# Tuning a minibinder against a Burkholderiaceae protein

The binder covers a mostly helical surface on a hypothetical protein from Burkholderiaceae. Small and hydrophobic side chains run along one target helix, flanked by charged groups, with a tryptophan and a histidine toward one end. The 78-residue minibinder lays two helices against this surface. All structures, contacts and binding outcomes here are computed predictions, not measurements.

Target sequence: MVSTVEREIPVKAYVVNQGGQLVATLENGVEIREDDPRVLADRLFEAGVRKEEVAMPDWRAGDVSPHAGVKIKLYARLAQLREL

Starting binder: SDEKRKLIEEIEELIEDFDEAMEFFEKELKALRKKAEKEGGKKEKVEKMIEELEEIMPEFIEEFEEELEALEEELEKL

Backbone model:
């Protein structure tokens, strides 16, 4: 087994849209469900998840992808929390 | 048609969500810039926050534009 993992940041939370609600699935299988992307960011940060460790589907994945505006709010809040 | 109406509603939601995010973002940037002007000793930390916020924006603006174009193309087919 040969693997070079350099500058690669692990994904610790995967966030999707389900019926107008945001659902984050953590590495340990825990799901966090929130309507507000900023509240979701607060909970992810409290769980030890950083901005770079969050992944979301591209818009081409359809309804499962949060809208770009929702993504902006989520990442912007995570960035703010890190600098506080 | 019902399909056309739903697609128009989706486009409106996409635009509304994006507009709200941009307004929030602009407000936060203005507040941070004012704070940086007033706080000499903490100016560097505030400016780094501004840089991080500005770095995420272009990617999602492009994503918004691509999704909007795709939805508008679908609307034209109906």
């Amino acid at each position: 087994m040969v693997s070079t993992v350099e500058r690669e940041i692990p994904v610790k939370a995967y966030v999707v849209n389900q019926g107008g609600q945001l659902v984050a699935t953590l590495e340990n299988g825990v799901e966090i469900r929130e309507d507000d992307p900023r509240v979701l960011a607060d909970r992810l940060f409290e769980a030890g998840v950083r901005k770079e460790e969050v992944a979301m589907p591209d818009w081409r994945a359809g309804d499962v992808s949060p809208h770009a505006g929702v993504k902006i709010k989520l990442y912007a809040r995570l960035a703010q929390l890190r600098e506080l | 048609s019902d399909e056309k109406r739903k697609l128009i509603e989706e486009i409106e939601e996409l635009i509304e969500d994006f507009d709200e995010a941009m307004e929030f973002f602009e407000k936060e940037l203005k507040a941070l810039r004012k704070k940086a002007e007033k706080e000499g000793g903490k100016k560097e930390k505030v400016e780094k926050m501004i840089e991080e916020l500005e770095e995420i924006m272009p990617e999602f603006i492009e994503e918004f534009e691509e999704e909007l174009e795709a939805l508008e193309e679908e609307l034209e087919k109906l």

Each trial makes two substitutions in the binder, working from the best design so far.

## Trial 1

Isoleucine goes in place of Phe24, which rests against the target's Arg38, and phenylalanine in place of Glu28, which hydrogen-bonds to the target's Gln80. Predicted binding strength shrinks, and the starting design stays. The variant cannot be placed reliably, so lost contact with either partner is only a possible cause.

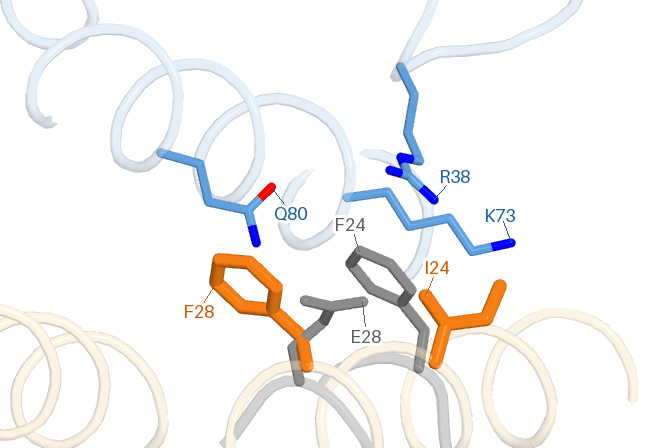
Isoleucine 24 and phenylalanine 28, overlaid on the starting pose near the target's Arg38, Lys73 and Gln80, with old side chains gray, new ones orange and target residues blue. The close-ups each come from a single predicted structure, whose polar contacts are dashed; the discussion ignores those that don't recur across predictions.

## Trial 2

Tyrosine goes in place of Phe18, which touches the target's Ile72, and lysine in place of Glu52, which forms a salt bridge with the target's Arg82. In this model, the pair appears to leave the binder worse at binding. Its pose is uncertain, though lysine could plausibly repel the arginine.

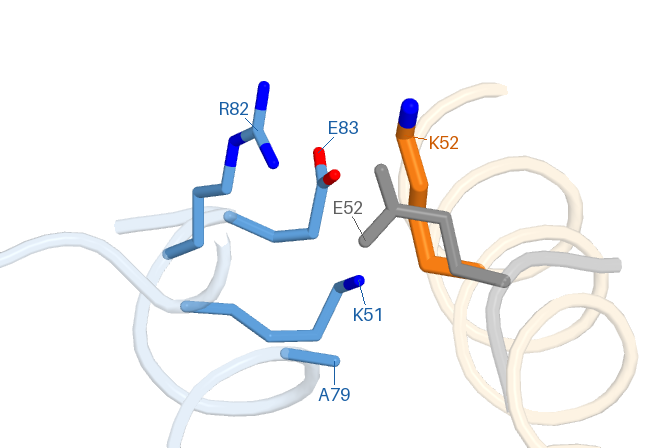
Lysine in place of Glu52, with the target's Lys51, Ala79, Arg82 and Glu83.

## Trial 3

Aspartate goes in place of Glu28, the partner of the target's Gln80, and histidine in place of Glu67, which lies against the target's Trp59. This variant is predicted to be a far stronger binder, and both substitutions carry forward.

Both contacts survive, and the binder's Leu53 now reaches Gln80 too. Histidine's ring may suit tryptophan's face better than a carboxylate does, but its contribution cannot be separated from aspartate's.

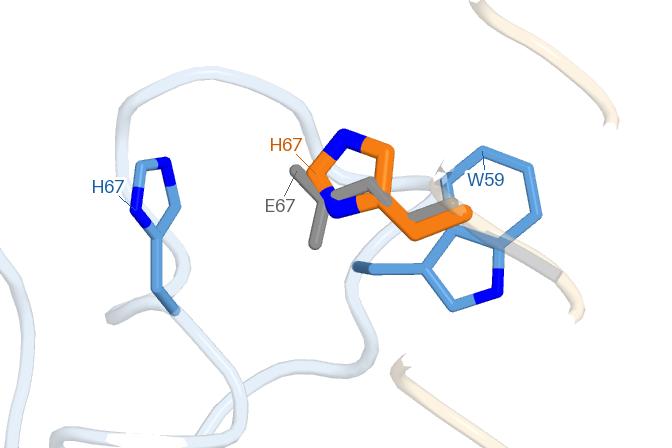
Histidine in place of Glu67, with the target's Trp59 and His67.

## Trial 4

Glutamine goes in place of Glu52, which pairs with the target's Arg82, and methionine in place of the binder's His67, beside the target's Trp59. For predicted binding, the pair is severely detrimental. No dependable pose emerges; losing the charge, the ring or both could be responsible.

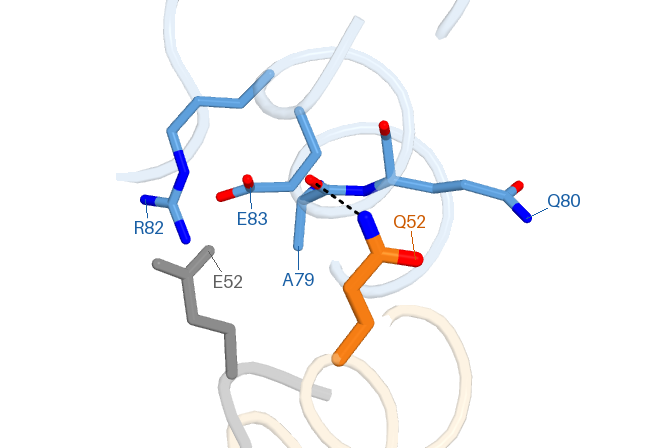
Glutamine in place of Glu52, with the target's Ala79, Gln80, Arg82 and Glu83.

## Trial 5

Aspartate goes in place of Glu13, which grazes the target's His67, and glycine in place of Lys27, which has no lasting target contact. The modelled association seems to hold, and neither is kept. Both positions remain peripheral, probably explaining their tolerance.

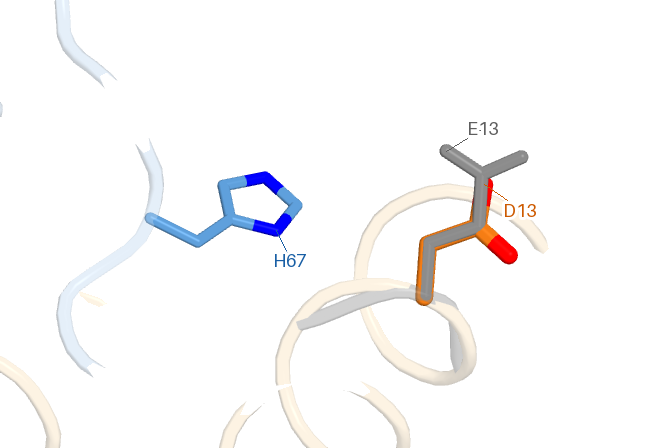
Aspartate in place of Glu13, with the target's His67.

## Trial 6

Serine goes in place of Leu53, which contacts the target's Ala76 and Gln80, and valine in place of Phe60, which spans the target's Lys71, Ile72 and Tyr75. Grafting these onto the best design so far loosens its predicted grip.

Serine only skims the surface, and valine keeps just Ile72. Despite some new packing elsewhere, the binder's Leu14 and Asp17 lose the target's His67, suggesting that the first helix shifts unfavorably.

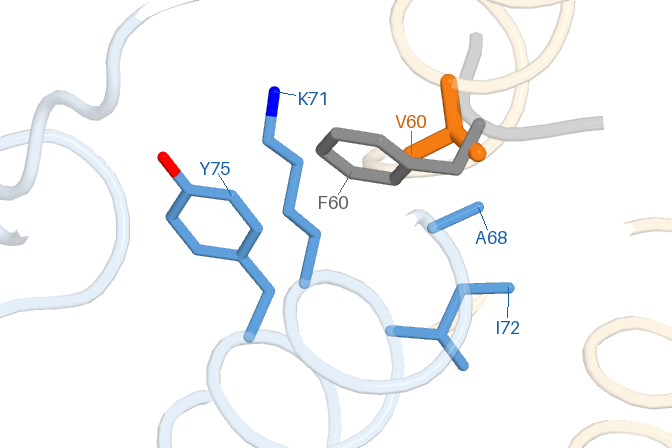
Valine in place of Phe60, with the target's Ala68, Lys71, Ile72 and Tyr75.

## Trial 7

Glycine goes in place of Phe60, over the target's Lys71, Ile72 and Tyr75, and arginine in place of the binder's His67, against the target's Trp59. Predicted binding strength shrinks sharply. Without a trustworthy pose, neither substitution can be singled out.

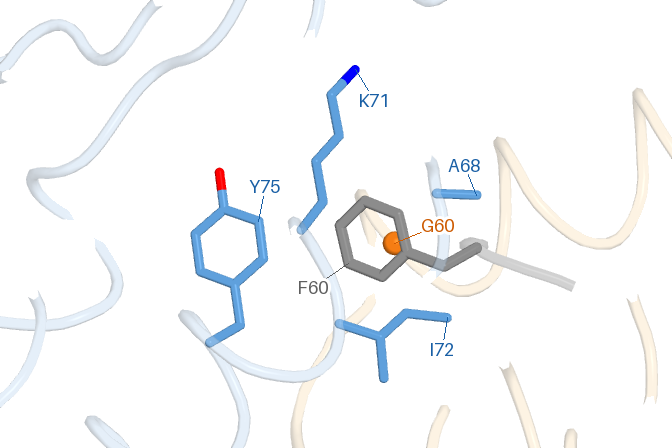
Glycine in place of Phe60, with the target's Ala68, Lys71, Ile72 and Tyr75.

## Trial 8

Aspartate goes in place of Ala21, nestled against the target's Gly69, Ile72 and Lys73. Another aspartate goes in place of Glu66, which touches the target's Trp59 and pairs with its Arg60. In this model, the binder appears much worse at binding.

Asp21 gains a hydrogen bond to the target's Val70 backbone and a salt bridge to Lys73, but the binder's Glu20 loses its own bridge to that lysine. Asp66 loses Arg60. Burying a charge and shortening a useful side chain probably outweigh the new bonds.

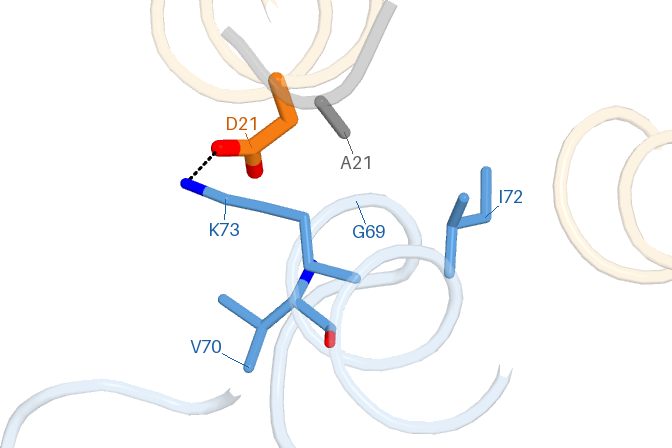
Aspartate in place of Ala21, with the target's Gly69, Val70, Ile72 and Lys73.

## Trial 9

Asparagine goes in place of Asp28, which hydrogen-bonds to the target's Gln80, and tryptophan in place of Phe64, which brushes the target's Ala68. The variant is predicted to be far weaker than the best design so far.

Asparagine bonds to the target's Ala76 backbone instead, tryptophan adds no contact, and the binder's Asp17 loses packing with the target's His67. These small differences do not explain so large a drop.

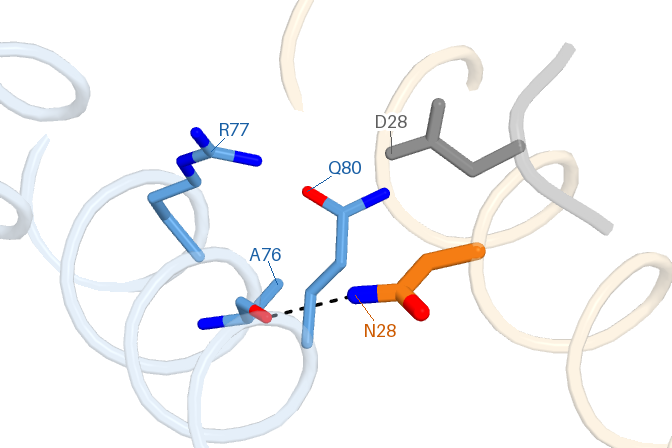
Asparagine in place of Asp28, with the target's Ala76, Arg77 and Gln80.

## Trial 10

Glutamine goes in place of Ala21, close against the target's Gly69, Ile72 and Lys73, and glutamate in place of Phe24, which meets the target's Arg38 and Lys73. The pair is strongly detrimental to predicted binding. The arrangement is unresolved, but as in trial 8, a larger polar residue may fit poorly in alanine's space.

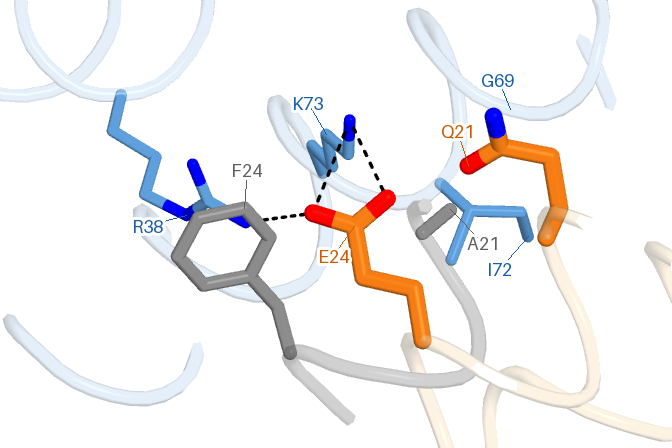
Glutamine 21 and glutamate 24, with the target's Arg38, Gly69, Ile72 and Lys73.

## Trial 11

Leucine goes in place of Phe60, on the target's Lys71, Ile72 and Tyr75, and glutamate in place of the binder's His67, restoring the original neighbor of the target's Trp59. The modelled association seems to deteriorate greatly, leaving no credible pose. Methionine, arginine and glutamate at 67 all accompany steep losses, suggesting that histidine matters, although none is tested alone.

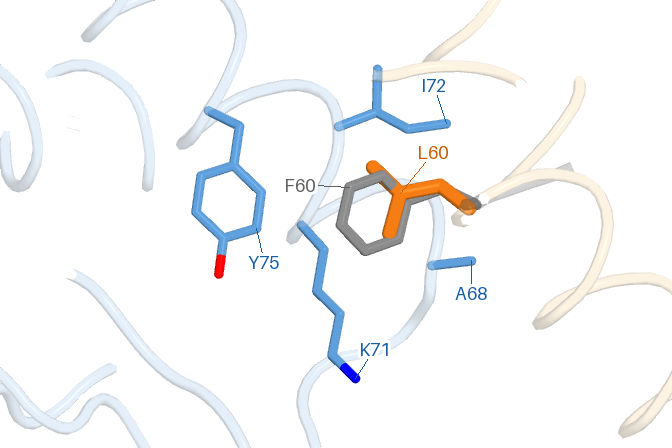
Leucine in place of Phe60, with the target's Ala68, Lys71, Ile72 and Tyr75.

## Trial 12

Glutamate goes in place of Leu14, which leans on the target's His67, and glutamine in place of Lys45, which grazes the target's Glu83. Together they loosen the predicted grip.

Glutamate hydrogen-bonds to that histidine and glutamine to the Glu83 backbone, while the binder's Glu63 loses the target's Ala68. Exposed hydrogen bonds compete with water, so these may not repay the loss of a hydrophobic side chain and a positive charge.

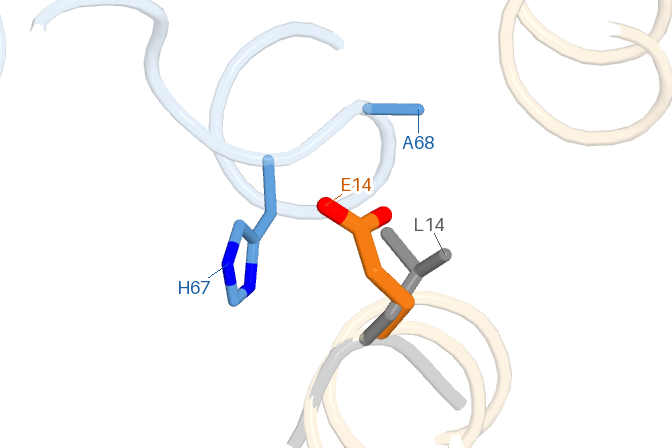
Glutamate in place of Leu14, with the target's His67 and Ala68.

## Trial 13

Tyrosine goes in place of Lys45, near the target's Glu83, and tryptophan in place of Glu66, which contacts the target's Trp59 and Arg60. Predicted binding strength falls steeply.

Tyrosine packs against Glu83 and bonds to its backbone. Tryptophan keeps Trp59 but cannot form the Arg60 salt bridge, and the binder's Asp28 and Leu53 lose the target's Gln80. That bridge also disappears in trial 8, making it a likely contributor.

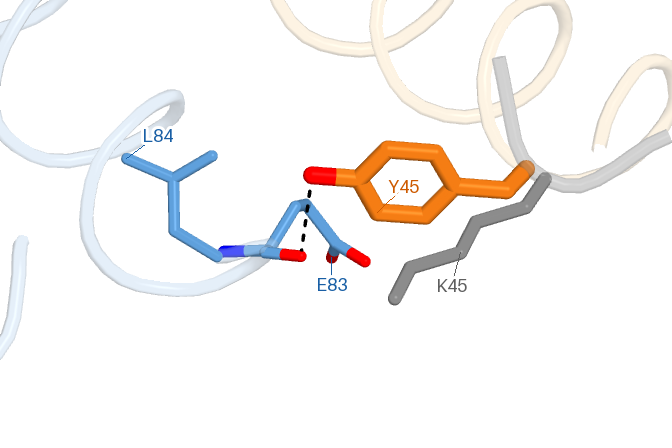
Tyrosine in place of Lys45, with the target's Glu83 and Leu84.

## Trial 14

Tyrosine goes in place of Phe60, against the target's Lys71, Ile72 and Tyr75, and glutamine in place of Phe64, just reaching the target's Ala68. In this model, the binder appears no better or worse, and neither is kept. Tyrosine preserves phenylalanine's contacts and glutamine stays marginal, so the fit probably changes little.

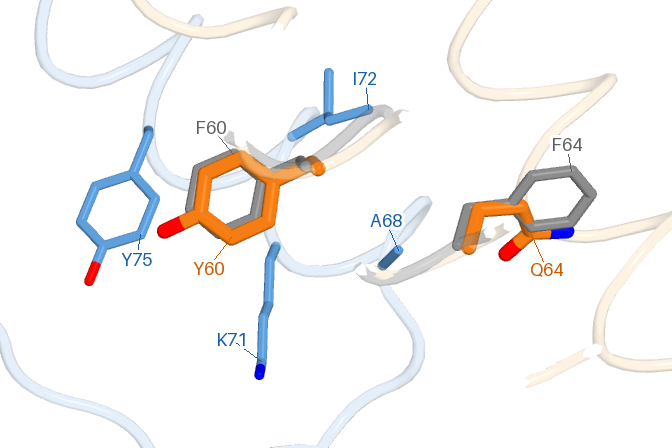
Tyrosine 60 and glutamine 64, with the target's Ala68, Lys71, Ile72 and Tyr75.

## Trial 15

Phenylalanine goes in place of Leu14, on the target's His67, and valine in place of Phe24, on the target's Arg38 and Lys73. The variant is expected to be a much weaker binder.

Valine scarcely reaches Arg38. Phe14 still meets the histidine, but the binder's Asp17 loses its hydrogen bond and packing there. The bulkier ring may displace it, with new contacts elsewhere failing to compensate.

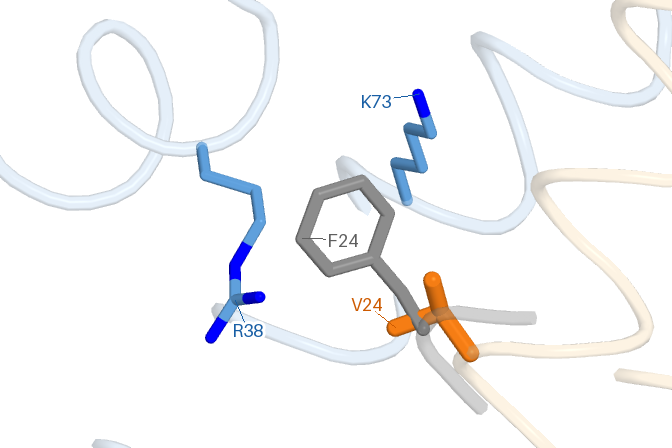
Valine in place of Phe24, with the target's Arg38 and Lys73.

## Trial 16

Alanine goes in place of Pro58, which makes no steady target contact, and glycine in place of Phe60, which covers the target's Lys71, Ile72 and Tyr75. For predicted binding, the pair is beneficial, and both carry forward.

Alanine stays off the interface, and glycine only brushes the target's Ala68 and Ile72. However, the binder's Ile56 trades the target's Ala76 for Ile72, and Met49 gains the target's Ala79. Removing a helix-disrupting proline and a bulky ring may let the second helix reseat. Gly60 also appears in trial 7, so that loss probably reflects Arg67, the retained proline, or both.

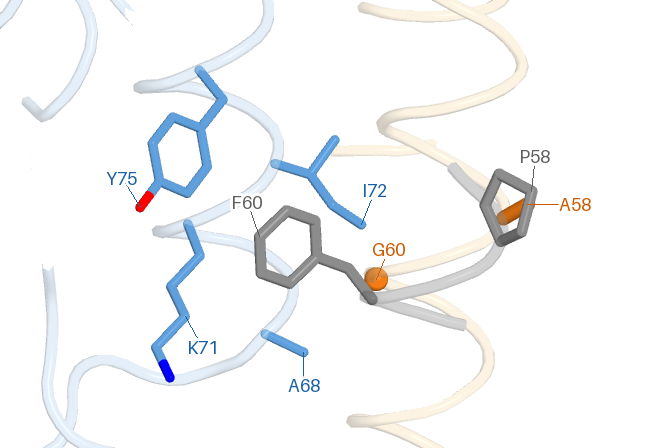
Alanine 58 and glycine 60, with the target's Ala68, Lys71, Ile72 and Tyr75.

## Trial 17

Leucine goes in place of Asp28, now only grazing the target's Gln80, and asparagine in place of Leu32, which lacks a regular target partner. The modelled association seems to hold, and neither is adopted.

Leucine packs against the target's Ala76 and Gln80, asparagine stays clear, and the binder's Ala21 loses the target's Lys73. Aspartate looks dispensable here, indirectly favoring histidine as the source of trial 3's gain.

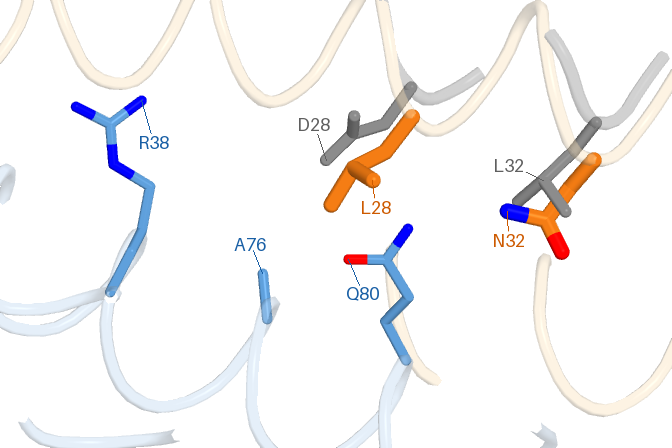
Leucine 28 and asparagine 32, with the target's Arg38, Ala76 and Gln80.

## Trial 18

Glutamine goes in place of Glu10, near the like-charged Asp63 of the target, and asparagine in place of Asp19, which is off the interface. The predicted grip is unchanged, and neither is kept. Glutamine removes the repulsion but hardly touches Asp63; water probably already screens this edge.

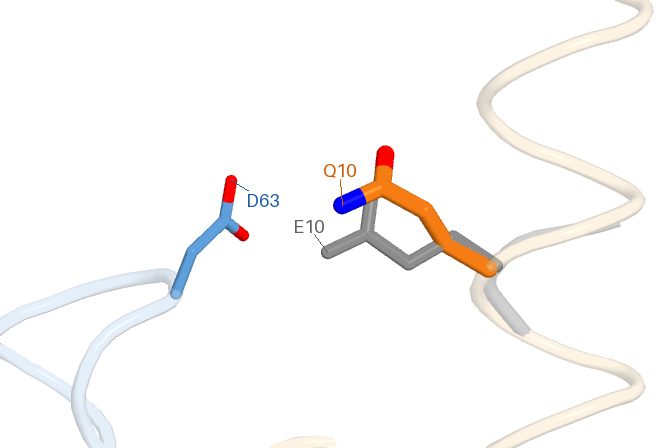
Glutamine in place of Glu10, with the target's Asp63.

## Trial 19

Alanine goes in place of Phe24, against the target's Arg38 and Lys73, and valine in place of Met49, against the target's Ala79, Gln80 and Glu83. Predicted binding strength persists, and neither is retained.

Alanine loses its contacts and valine keeps only Glu83. Phe24 thus seems unnecessary in this design, so earlier losses involving it may reflect the accompanying substitutions or a different fit.

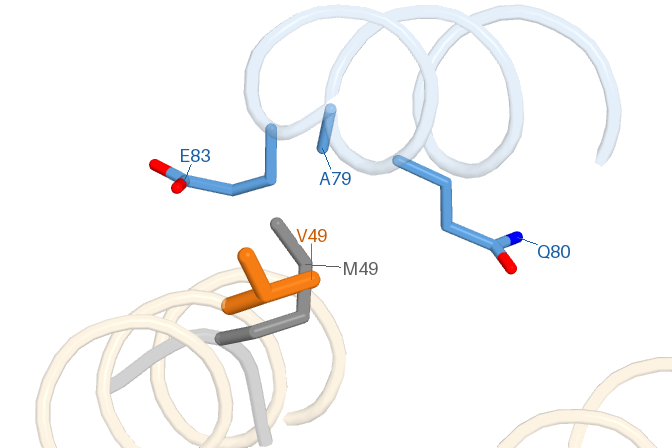
Valine in place of Met49, with the target's Ala79, Gln80 and Glu83.

## The final design

The best design comes from trial 16 and carries Asp28, Ala58, Gly60 and His67. Its interface is modelled with confidence, and it is predicted to bind far better than the start.

Final binder: SDEKRKLIEEIEELIEDFDEAMEFFEKDLKALRKKAEKEGGKKEKVEKMIEELEEIMAEGIEEFEEHLEALEEELEKL

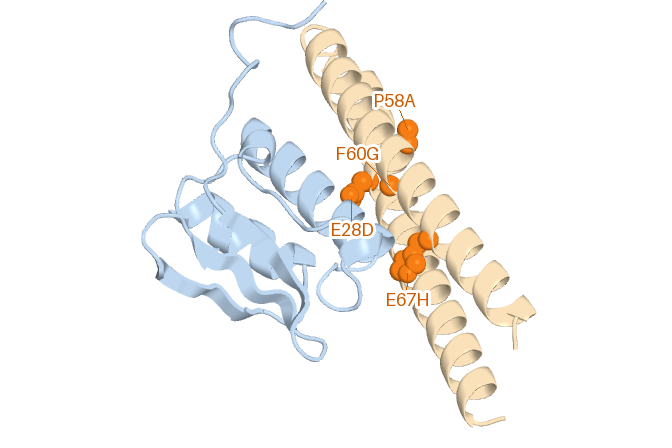
The final complex, with the target pale blue, the binder pale orange and side chains differing from the start as orange spheres.

## What this target wants

With substitutions always paired, individual preferences remain inferences. The predictions favor histidine at binder position 67 against the target's Trp59, with Glu66 reaching the target's Arg60. They favor a small Ala21 against the target's Gly69 and Ile72, and Leu14 and Asp17 around the target's His67.

The binder's hydrophobic Phe18, Leu53, Ile56 and Met57 cover the target's Ile72, Tyr75 and Ala76. Around them, the binder's Glu20, Glu52 and Glu63 pair with the target's Lys73, Arg82 and Lys71, respectively, and Lys45 with the target's Glu83. Position 60 needs no ring when glycine is accompanied by Ala58, and positions 10, 13, 19 and 27 look tolerant.

The predictions argue against larger polar residues at 21, charge or extra bulk at 14, replacing the histidine at 67, and giving up glutamate at 52 or 66. New hydrogen bonds bring no predicted gain when the surrounding fit suffers.